Mutations in a minibinder against a Planctomycetaceae oxoglutarate dehydrogenase inhibitor

An asparagine, flanked by threonine and leucine in an exposed loop, marks the site examined on the oxoglutarate dehydrogenase inhibitor from Planctomycetaceae. The site consists of loops bearing many charged and polar side chains, and the binder was a 70-residue helical miniprotein. All structures and effects came from computational prediction and comparison of the modelled interfaces, and none was measured.

Target sequence: MKKLVLTSPALANSRVELTGDQLPVVLGRSKQVDITIQDELLSRQHSEIRLNDFGQFEIHDMDSTNLTIVNGHDITCHVLQTGDRIFLGDTEIAVEVLASQTEEFSEQTTREIPALPEEDEA

Starting binder sequence: NEVEEMIRVFRIYRYLKRNGASNRELAEYYKRRFREFLRRYRNDPAFRRAQKDLAEEGEEEKARRAAAAQ

In silico complex, binder last:
Amino acid sequence: MKKLVLTSPALANSRVELTGDQLPVVLGRSKQVDITIQDELLSRQHSEIRLNDFGQFEIHDMDSTNLTIVNGHDITCHVLQTGDRIFLGDTEIAVEVLASQTEEFSEQTTREIPALPEEDEA
Amino acid sequence: NEVEEMIRVFRIYRYLKRNGASNRELAEYYKRRFREFLRRYRNDPAFRRAQKDLAEEGEEEKARRAAAAQ
């Protein structure tokens, strides 16, 4: 199962890790949302992260006053990728999406190259 | 006055957004203008105060609507 990692000094322990079974989660200034951020420019319910039908993490703006900015652009909905930078008010959040190692088999990349016989000249 | 213009632009955007899909292109235009004010003046104390005031105004309105619904 994929893991979404959010990193910011404004987050508890500077880091929040989420899997799809924990979604949706709301980010905002309110103490009653899932991820509370102390920033006066945020709406109480500002943005929401959810899992789309393709198993991708999406961030949605919840009609915020000062907008949800991703990579310099105001968005209504955005599929999150590693390297994305989210700005909510003055708060910056770095995004990392980690692939799960829990596929039913471990990744097996061992490939043996058969040795080819060399011709001897005799 | 650029701060007053930013506030006017935001309020036009919110009006257009609340009043439906027939205004989507125009709402997007005013949203982009508001975003440009936020970017251009992000370090200006008067603009930052206006951003905070607008956020509080929105929350006060939501609270009034919630109280009226009880």
């Amino acid at each position: 199962m994929k893991k979404l990692v959010l990193t910011s000094p404004a987050l508890a322990n500077s880091r929040v890790e989420l899997t799809g079974d924990q979604l949706p989660v709301v980010l905002g200034r309110s103490k009653q949302v899932d991820i509370t951020i102390q920033d006066e420019l945020l709406s109480r319910q500002h943005s929401e992260i959810r899992l789309n039908d393709f198993g991708q993490f999406e961030i949605h703006d919840m009609d915020s006053t000062n907008l949800t900015i991703v990579n310099g652009h105001d968005i209504t909905c955005h599929v999150l990728q590693t390297g994305d930078r989210i700005f909510l008010g003055d708060t910056e959040i770095a995004v990392e999406v980690l692939a799960s190692q829990t596929e039913e088999f471990s990744e097996q990349t061992t490939r043996e190259i058969p040795a080819l016989p060399e011709e001897d000249e005799a | 006055n650029e701060v007053e213009e930013m506030i006017r632009v935001f309020r036009i955007y919110r009006y257009l957004k609340r009043n439906g899909a027939s205004n989507r292109e125009l709402a997007e235009y005013y949203k982009r203008r508001f975003r440009e004010f936020l970017r251009r003046y992000r370090n200006d104390p008067a603009f930052r105060r206006a951003q905070k005031d607008l956020a509080e105004e929105g929350e006060e309105e939501k609270a009034r609507r919630a109280a009226a619904a009880q």

In the starting model, binder helix 1 rested F10 on target T65 and paired K17 with target D63. On helix 2, K31 formed a salt bridge with target D74, which also lay near the like-charged binder E28. Binder R35 packed against target L67 and I69 and hydrogen-bonded to the backbone of target G72. Helix 3 placed R48 at target D90, Q51 at target L41 and N66, K52 at target E40, A55 at target T65, and E59 at target S43 and R44. Each variant carried mutations in the binder and was compared with the parent, the best design up to that point.

1. F10L+R35K decreased predicted affinity. On helix 1, leucine only grazed target T65, where phenylalanine had packed. On helix 2, lysine kept the arginine's contacts with target L67 and G72 but exchanged packing on target I69 for a salt bridge with target D74. Binder R14 gained a hydrogen bond to target T65, and binder F34 settled against target N66. These gains apparently did not offset the lost packing, although the two mutations could not be judged separately.

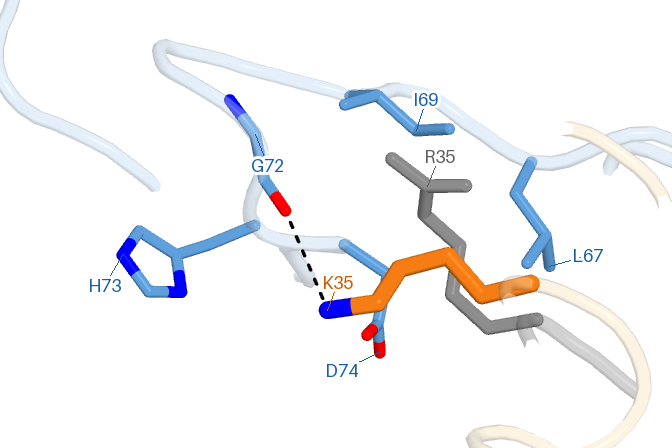
R35K beside target L67, I69, G72 and D74, with the old side chain in gray, the new one in orange and target residues in blue. Only one of the repeated predictions is pictured each time, with dashes for its possible hydrogen bonds; the text follows the consensus of the predictions, so the two can differ.

2. R14H+F34Y was predicted to be deleterious. Binder R14, on helix 1, had no stable contact, and histidine merely brushed target D63, S64 and T65. On helix 2, F34 had lightly touched target T65, N66 and L67, whereas tyrosine hydrogen-bonded to N66. Binder A55 moved from target T65 to target L41, suggesting that the new bond came with a shift in how the helices sat.

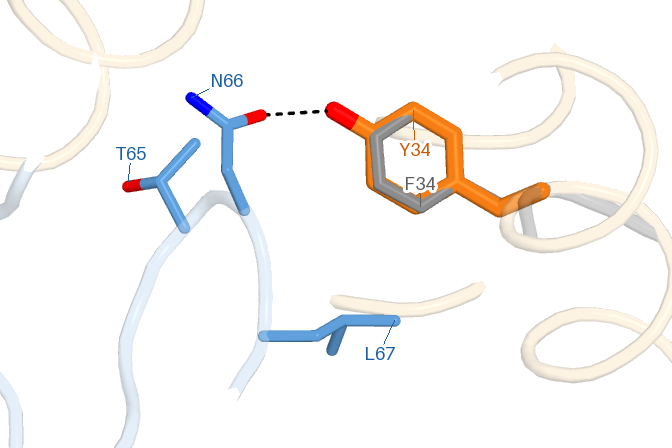
F34Y with target T65, N66 and L67.

3. E59W was computed to be unfavorable. The glutamate on helix 3 had packed against target S43 and R44 and hydrogen-bonded to the R44 backbone, while tryptophan retained only the packing on R44. A backbone amide is a natural partner for a carboxylate, and the bulky indole probably could not substitute as an acceptor.

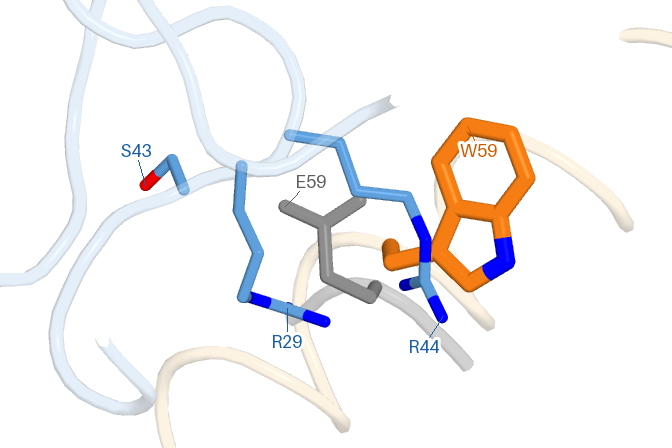
E59W with target R29, S43 and R44.

4. F34L caused a large decrease in predicted affinity. The complex could no longer be modelled with confidence, so no contacts could be assigned to leucine. The light contact of phenylalanine with target T65, N66 and L67 did not account for an effect of this size. Its ring may have supported the packing of the binder's helices against that loop.

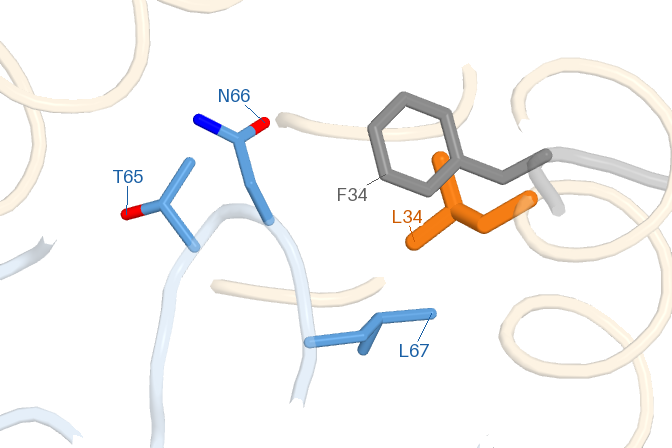
F34L with target T65, N66 and L67.

5. F34H+K52E was predicted to be strongly deleterious, and no reliable binding arrangement emerged. Binder K52, on helix 3, had packed against target E40 and formed a salt bridge with it, so glutamate would be expected to turn attraction into repulsion. Histidine also put a smaller, polar ring at position 34, which had already proved sensitive. Either mutation might have been sufficient.

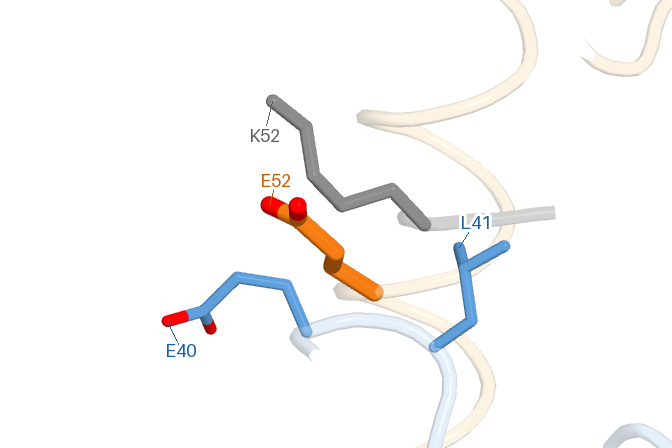
K52E with target E40 and L41.

6. L38N lowered predicted affinity. This helix 2 position made only marginal contact with target N66 both before and after, so the contacts offered no explanation. Asparagine is less hydrophobic than leucine and a poorer helix former, and either property may have contributed.

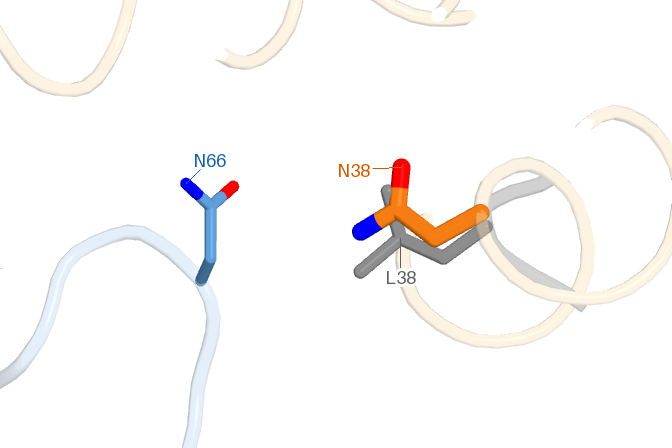
L38N with target N66.

7. E59Q was predicted to be deleterious. Like tryptophan, glutamine still packed on target R44 but lost the contact with target S43 and the hydrogen bond to the R44 backbone. Because glutamine is almost the same size as glutamate, the result suggested that negative charge mattered in this arginine-flanked part of the site.

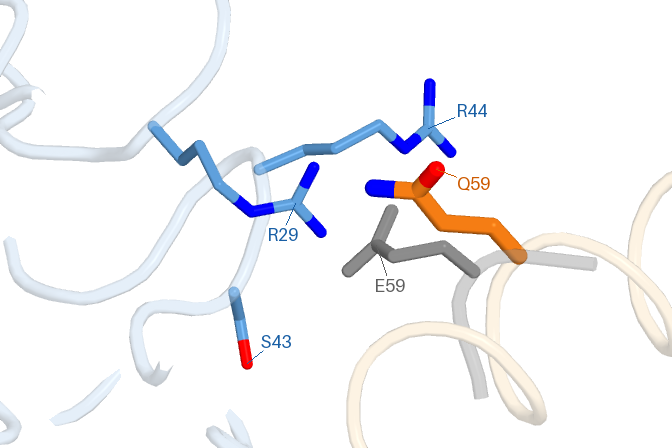
E59Q with target R29, S43 and R44.

8. A55Q+E56D was computed to be highly unfavorable and left the binder's placement uncertain. On helix 3, A55 had packed on target T65, while E56 had only skimmed target R29. Alanine lets a helix approach a surface closely, and glutamine may have been too large for the gap. Aspartate could also have weakened the helix, and neither mutation was tested alone.

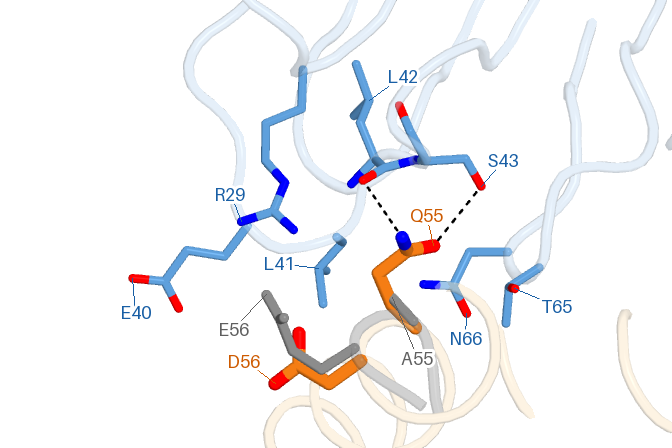
A55Q+E56D with target R29, L41, S43, T65 and N66.

9. With F10T, predicted affinity decreased. Threonine made no persistent contact where phenylalanine had packed on target T65. Binder A55 also lost its packing on T65, although binder F34 gained some on target N66. Consistent with the leucine in variant 1, a large side chain seemed necessary to reach T65 from helix 1.

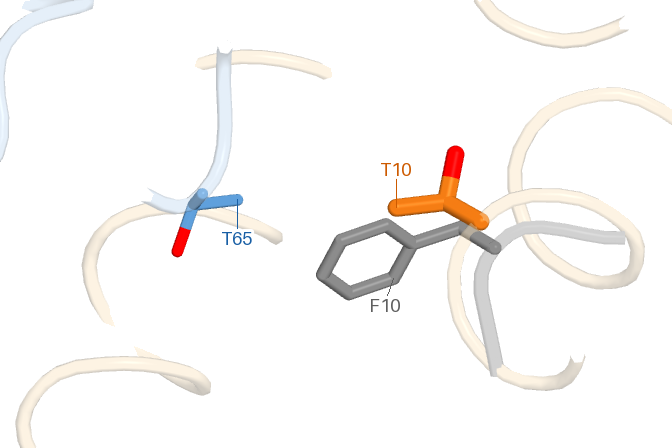
F10T with target T65.

10. K17P+F34Y was computed to be unfavorable. Proline removed the salt bridge from binder K17 to target D63 and, lacking a backbone amide hydrogen, may have distorted helix 1. Tyrosine again hydrogen-bonded to target N66, and salt bridges appeared from binder R35 to target D74 and from binder E56 to target R44. Both variants containing this tyrosine fell below the parent, but its own effect remained unresolved.

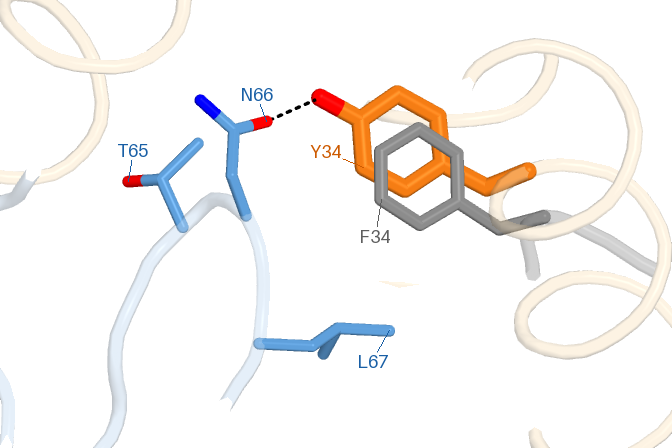
F34Y with target T65, N66 and L67.

11. Q51E sharply decreased predicted affinity, and the model found no dependable position for the binder. The glutamine on helix 3 had packed against target L41 and N66, with a backbone-mediated hydrogen bond to N66. Glutamate has nearly the same shape but carries a charge and cannot donate a hydrogen bond from its side chain. Partly burying that charge beside a leucine was probably costly.

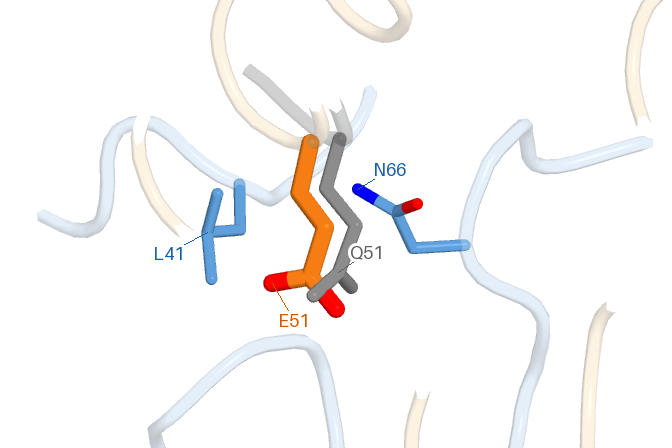
Q51E with target L41 and N66.

12. L54R was predicted to be severely deleterious. The leucine on helix 3 had made only slight contact with target T65, and the mutant complex was too uncertain to interpret. The contacts therefore did not explain the loss. A long, charged side chain may have disrupted hydrophobic packing within the binder or crowded the target loop.

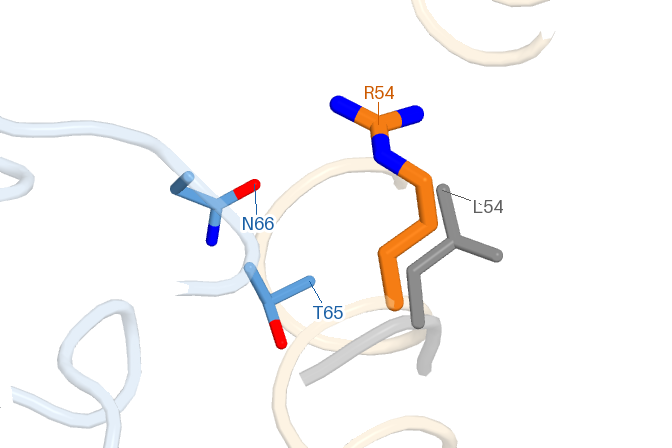
L54R with target T65 and N66.

13. R35V+E56V reduced predicted affinity. Valine at position 35 packed on target I69 and D74 but lost the arginine's contact with target L67 and its hydrogen bond to the G72 backbone. Valine at position 56 gave up a faint contact with target R29, and binder A55 no longer packed on target T65. Arginine's combination of reach and hydrogen bonding plausibly suited position 35 better, though the second mutation confounded the comparison.

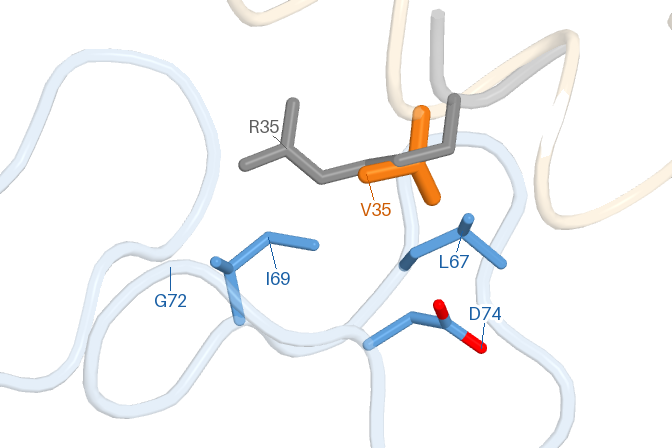
R35V with target L67, I69, G72 and D74.

14. K52R+K62L was computed to be unfavorable. On helix 3, arginine preserved the packing and salt bridge with target E40 and added packing on target L41. Leucine at binder position 62 lost only the lysine's glancing contact with target S43, while binder K17 gained packing on target D63. These contacts did not explain the decline, and it could not be assigned to either mutation.

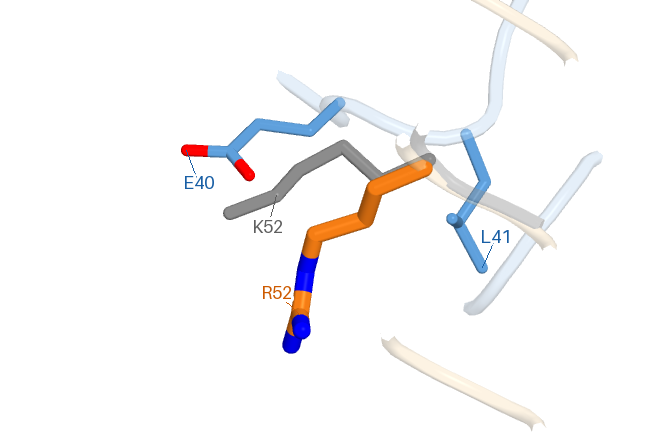
K52R with target E40 and L41.

15. R48K produced a large increase in predicted affinity and was carried forward in the new parent. Lysine on helix 3 formed a salt bridge with target D90, just as arginine had, and binder R35 gained one with target D74. That second bridge had also appeared in variant 10, so the contacts alone did not account for the gain. The smaller charged group of lysine may have fitted better beside D90.

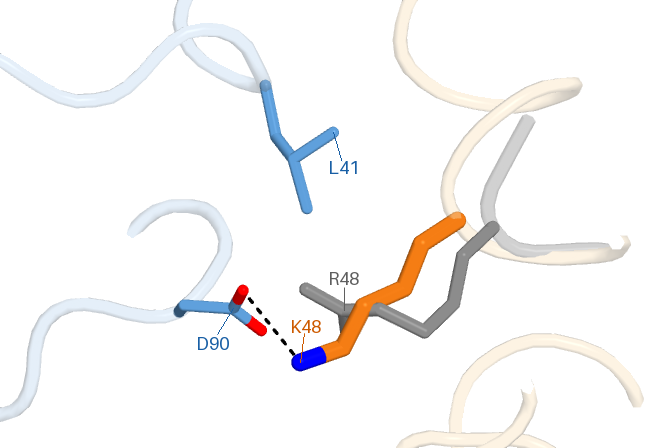
R48K with target L41 and D90.

16. K31R+E59D was predicted to be beneficial, and both mutations joined R48K in the parent. Aspartate kept the glutamate's packing on target S43 and R44 and its hydrogen bond to the R44 backbone, and added a salt bridge with target R29. Arginine at position 31 retained the bridge to target D74 but lost the lysine's packing on target L67 and D74. Binder K62 gained a hydrogen bond to the backbone of target M62. Binder E28 no longer lay near target D74, removing a likely repulsion, and binder R35 lost its bridge to D74. The result agreed with a preference for an acid at position 59, but neither mutation could be credited alone.

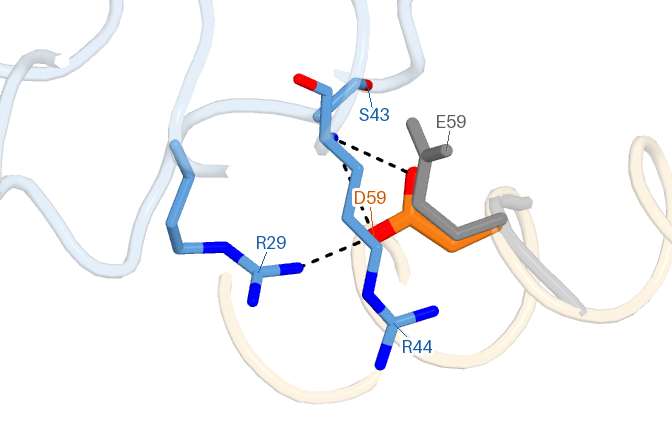
E59D with target R29, S43 and R44, shown with the old binder superposed on the new pose.

17. R39L was predicted to be neutral and was not retained. The arginine on helix 2 had no lasting contact, whereas leucine packed on target I69 and G72. Binder R35 regained its salt bridge with target D74, but binder A55 lost its packing on target T65. The gains and the loss may have roughly cancelled.

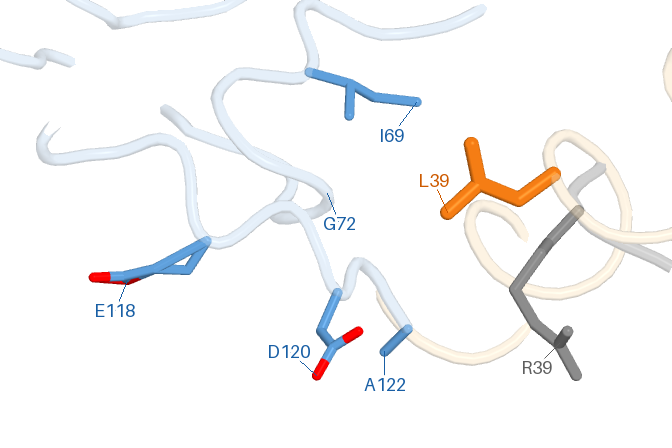
R39L with target I69, G72, E118, D120 and A122.

18. R40K left predicted affinity essentially unchanged, and the parent was kept. Neither side chain at this helix 2 position made a steady contact with the target. Exchanging one positive residue for another away from the interface would be expected to matter little.

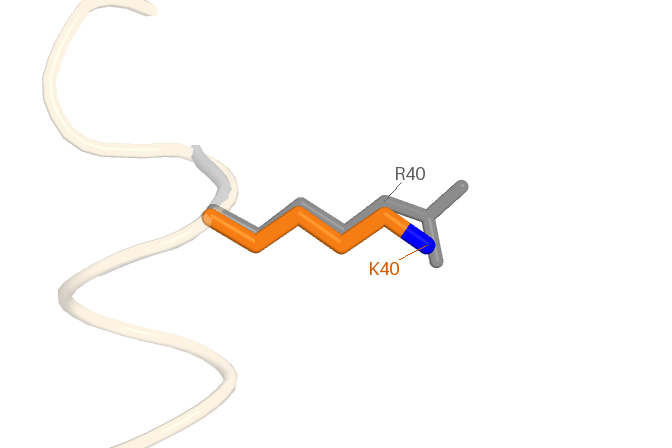
R40K, with no target residue close enough to be drawn.

19. F34M was computed to be strongly unfavorable. In this parent, binder F34 packed on target L67. Methionine did so too, but the neighboring binder R35 lost its own packing on L67. That modest change only partly explained the large effect. Together with F34L, the result suggested that hydrophobicity was insufficient and that the flat, rigid phenyl ring helped organize this part of the interface.

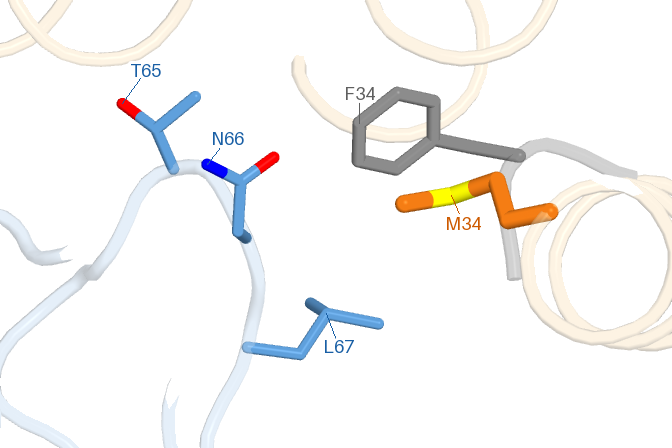
F34M with target T65, N66 and L67.

The best design was variant 16, which carried K31R+R48K+E59D. Its predicted affinity was far higher than that of the starting binder, and its interface was modelled with confidence.

Final binder sequence: NEVEEMIRVFRIYRYLKRNGASNRELAEYYRRRFREFLRRYRNDPAFKRAQKDLAEEGDEEKARRAAAAQ

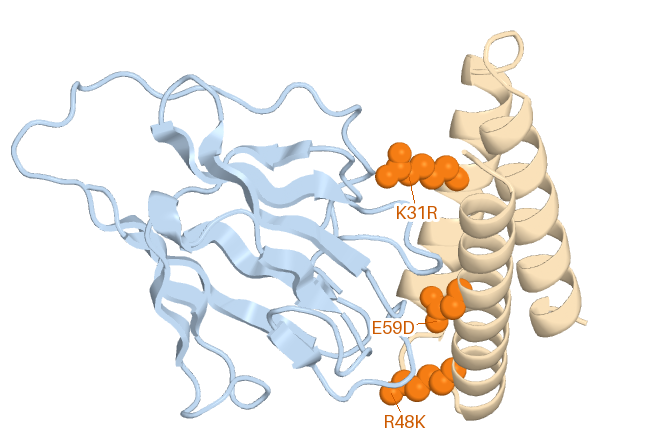
The final complex, with the target in pale blue, the binder in pale orange and the side chains that differ from the start as orange spheres.

Overall, the predictions favored uncharged, closely fitting side chains around target T65, N66 and L67. These were phenylalanine at binder positions 10 and 34, leucine at 38 and 54, glutamine at 51 and, less certainly, alanine at 55. Arginine at binder position 35 extended this patch to target I69 and the G72 backbone.

Around that center, the predictions favored complementary charges. Binder K17 paired with target D63, binder R31 with target D74, and binder K48 with target D90, where lysine was much preferred to arginine. Binder K52 lay against target E40, and binder K62 hydrogen-bonded to the backbone of target M62 and D63. Binder position 59 called for an acid, with aspartate engaging both target R29 and the R44 backbone.

The changes to avoid, by the same predictions, were replacing binder F34, shrinking F10, making L38 polar, introducing charge at Q51 or L54, and removing the charge at position 59. Proline at binder position 17, an acid at 52 and a larger residue at 55 were also suspect, though each was tested only alongside another mutation. Binder positions 39 and 40 tolerated the substitutions tried, and an added contact was not in itself a reliable sign of higher predicted affinity.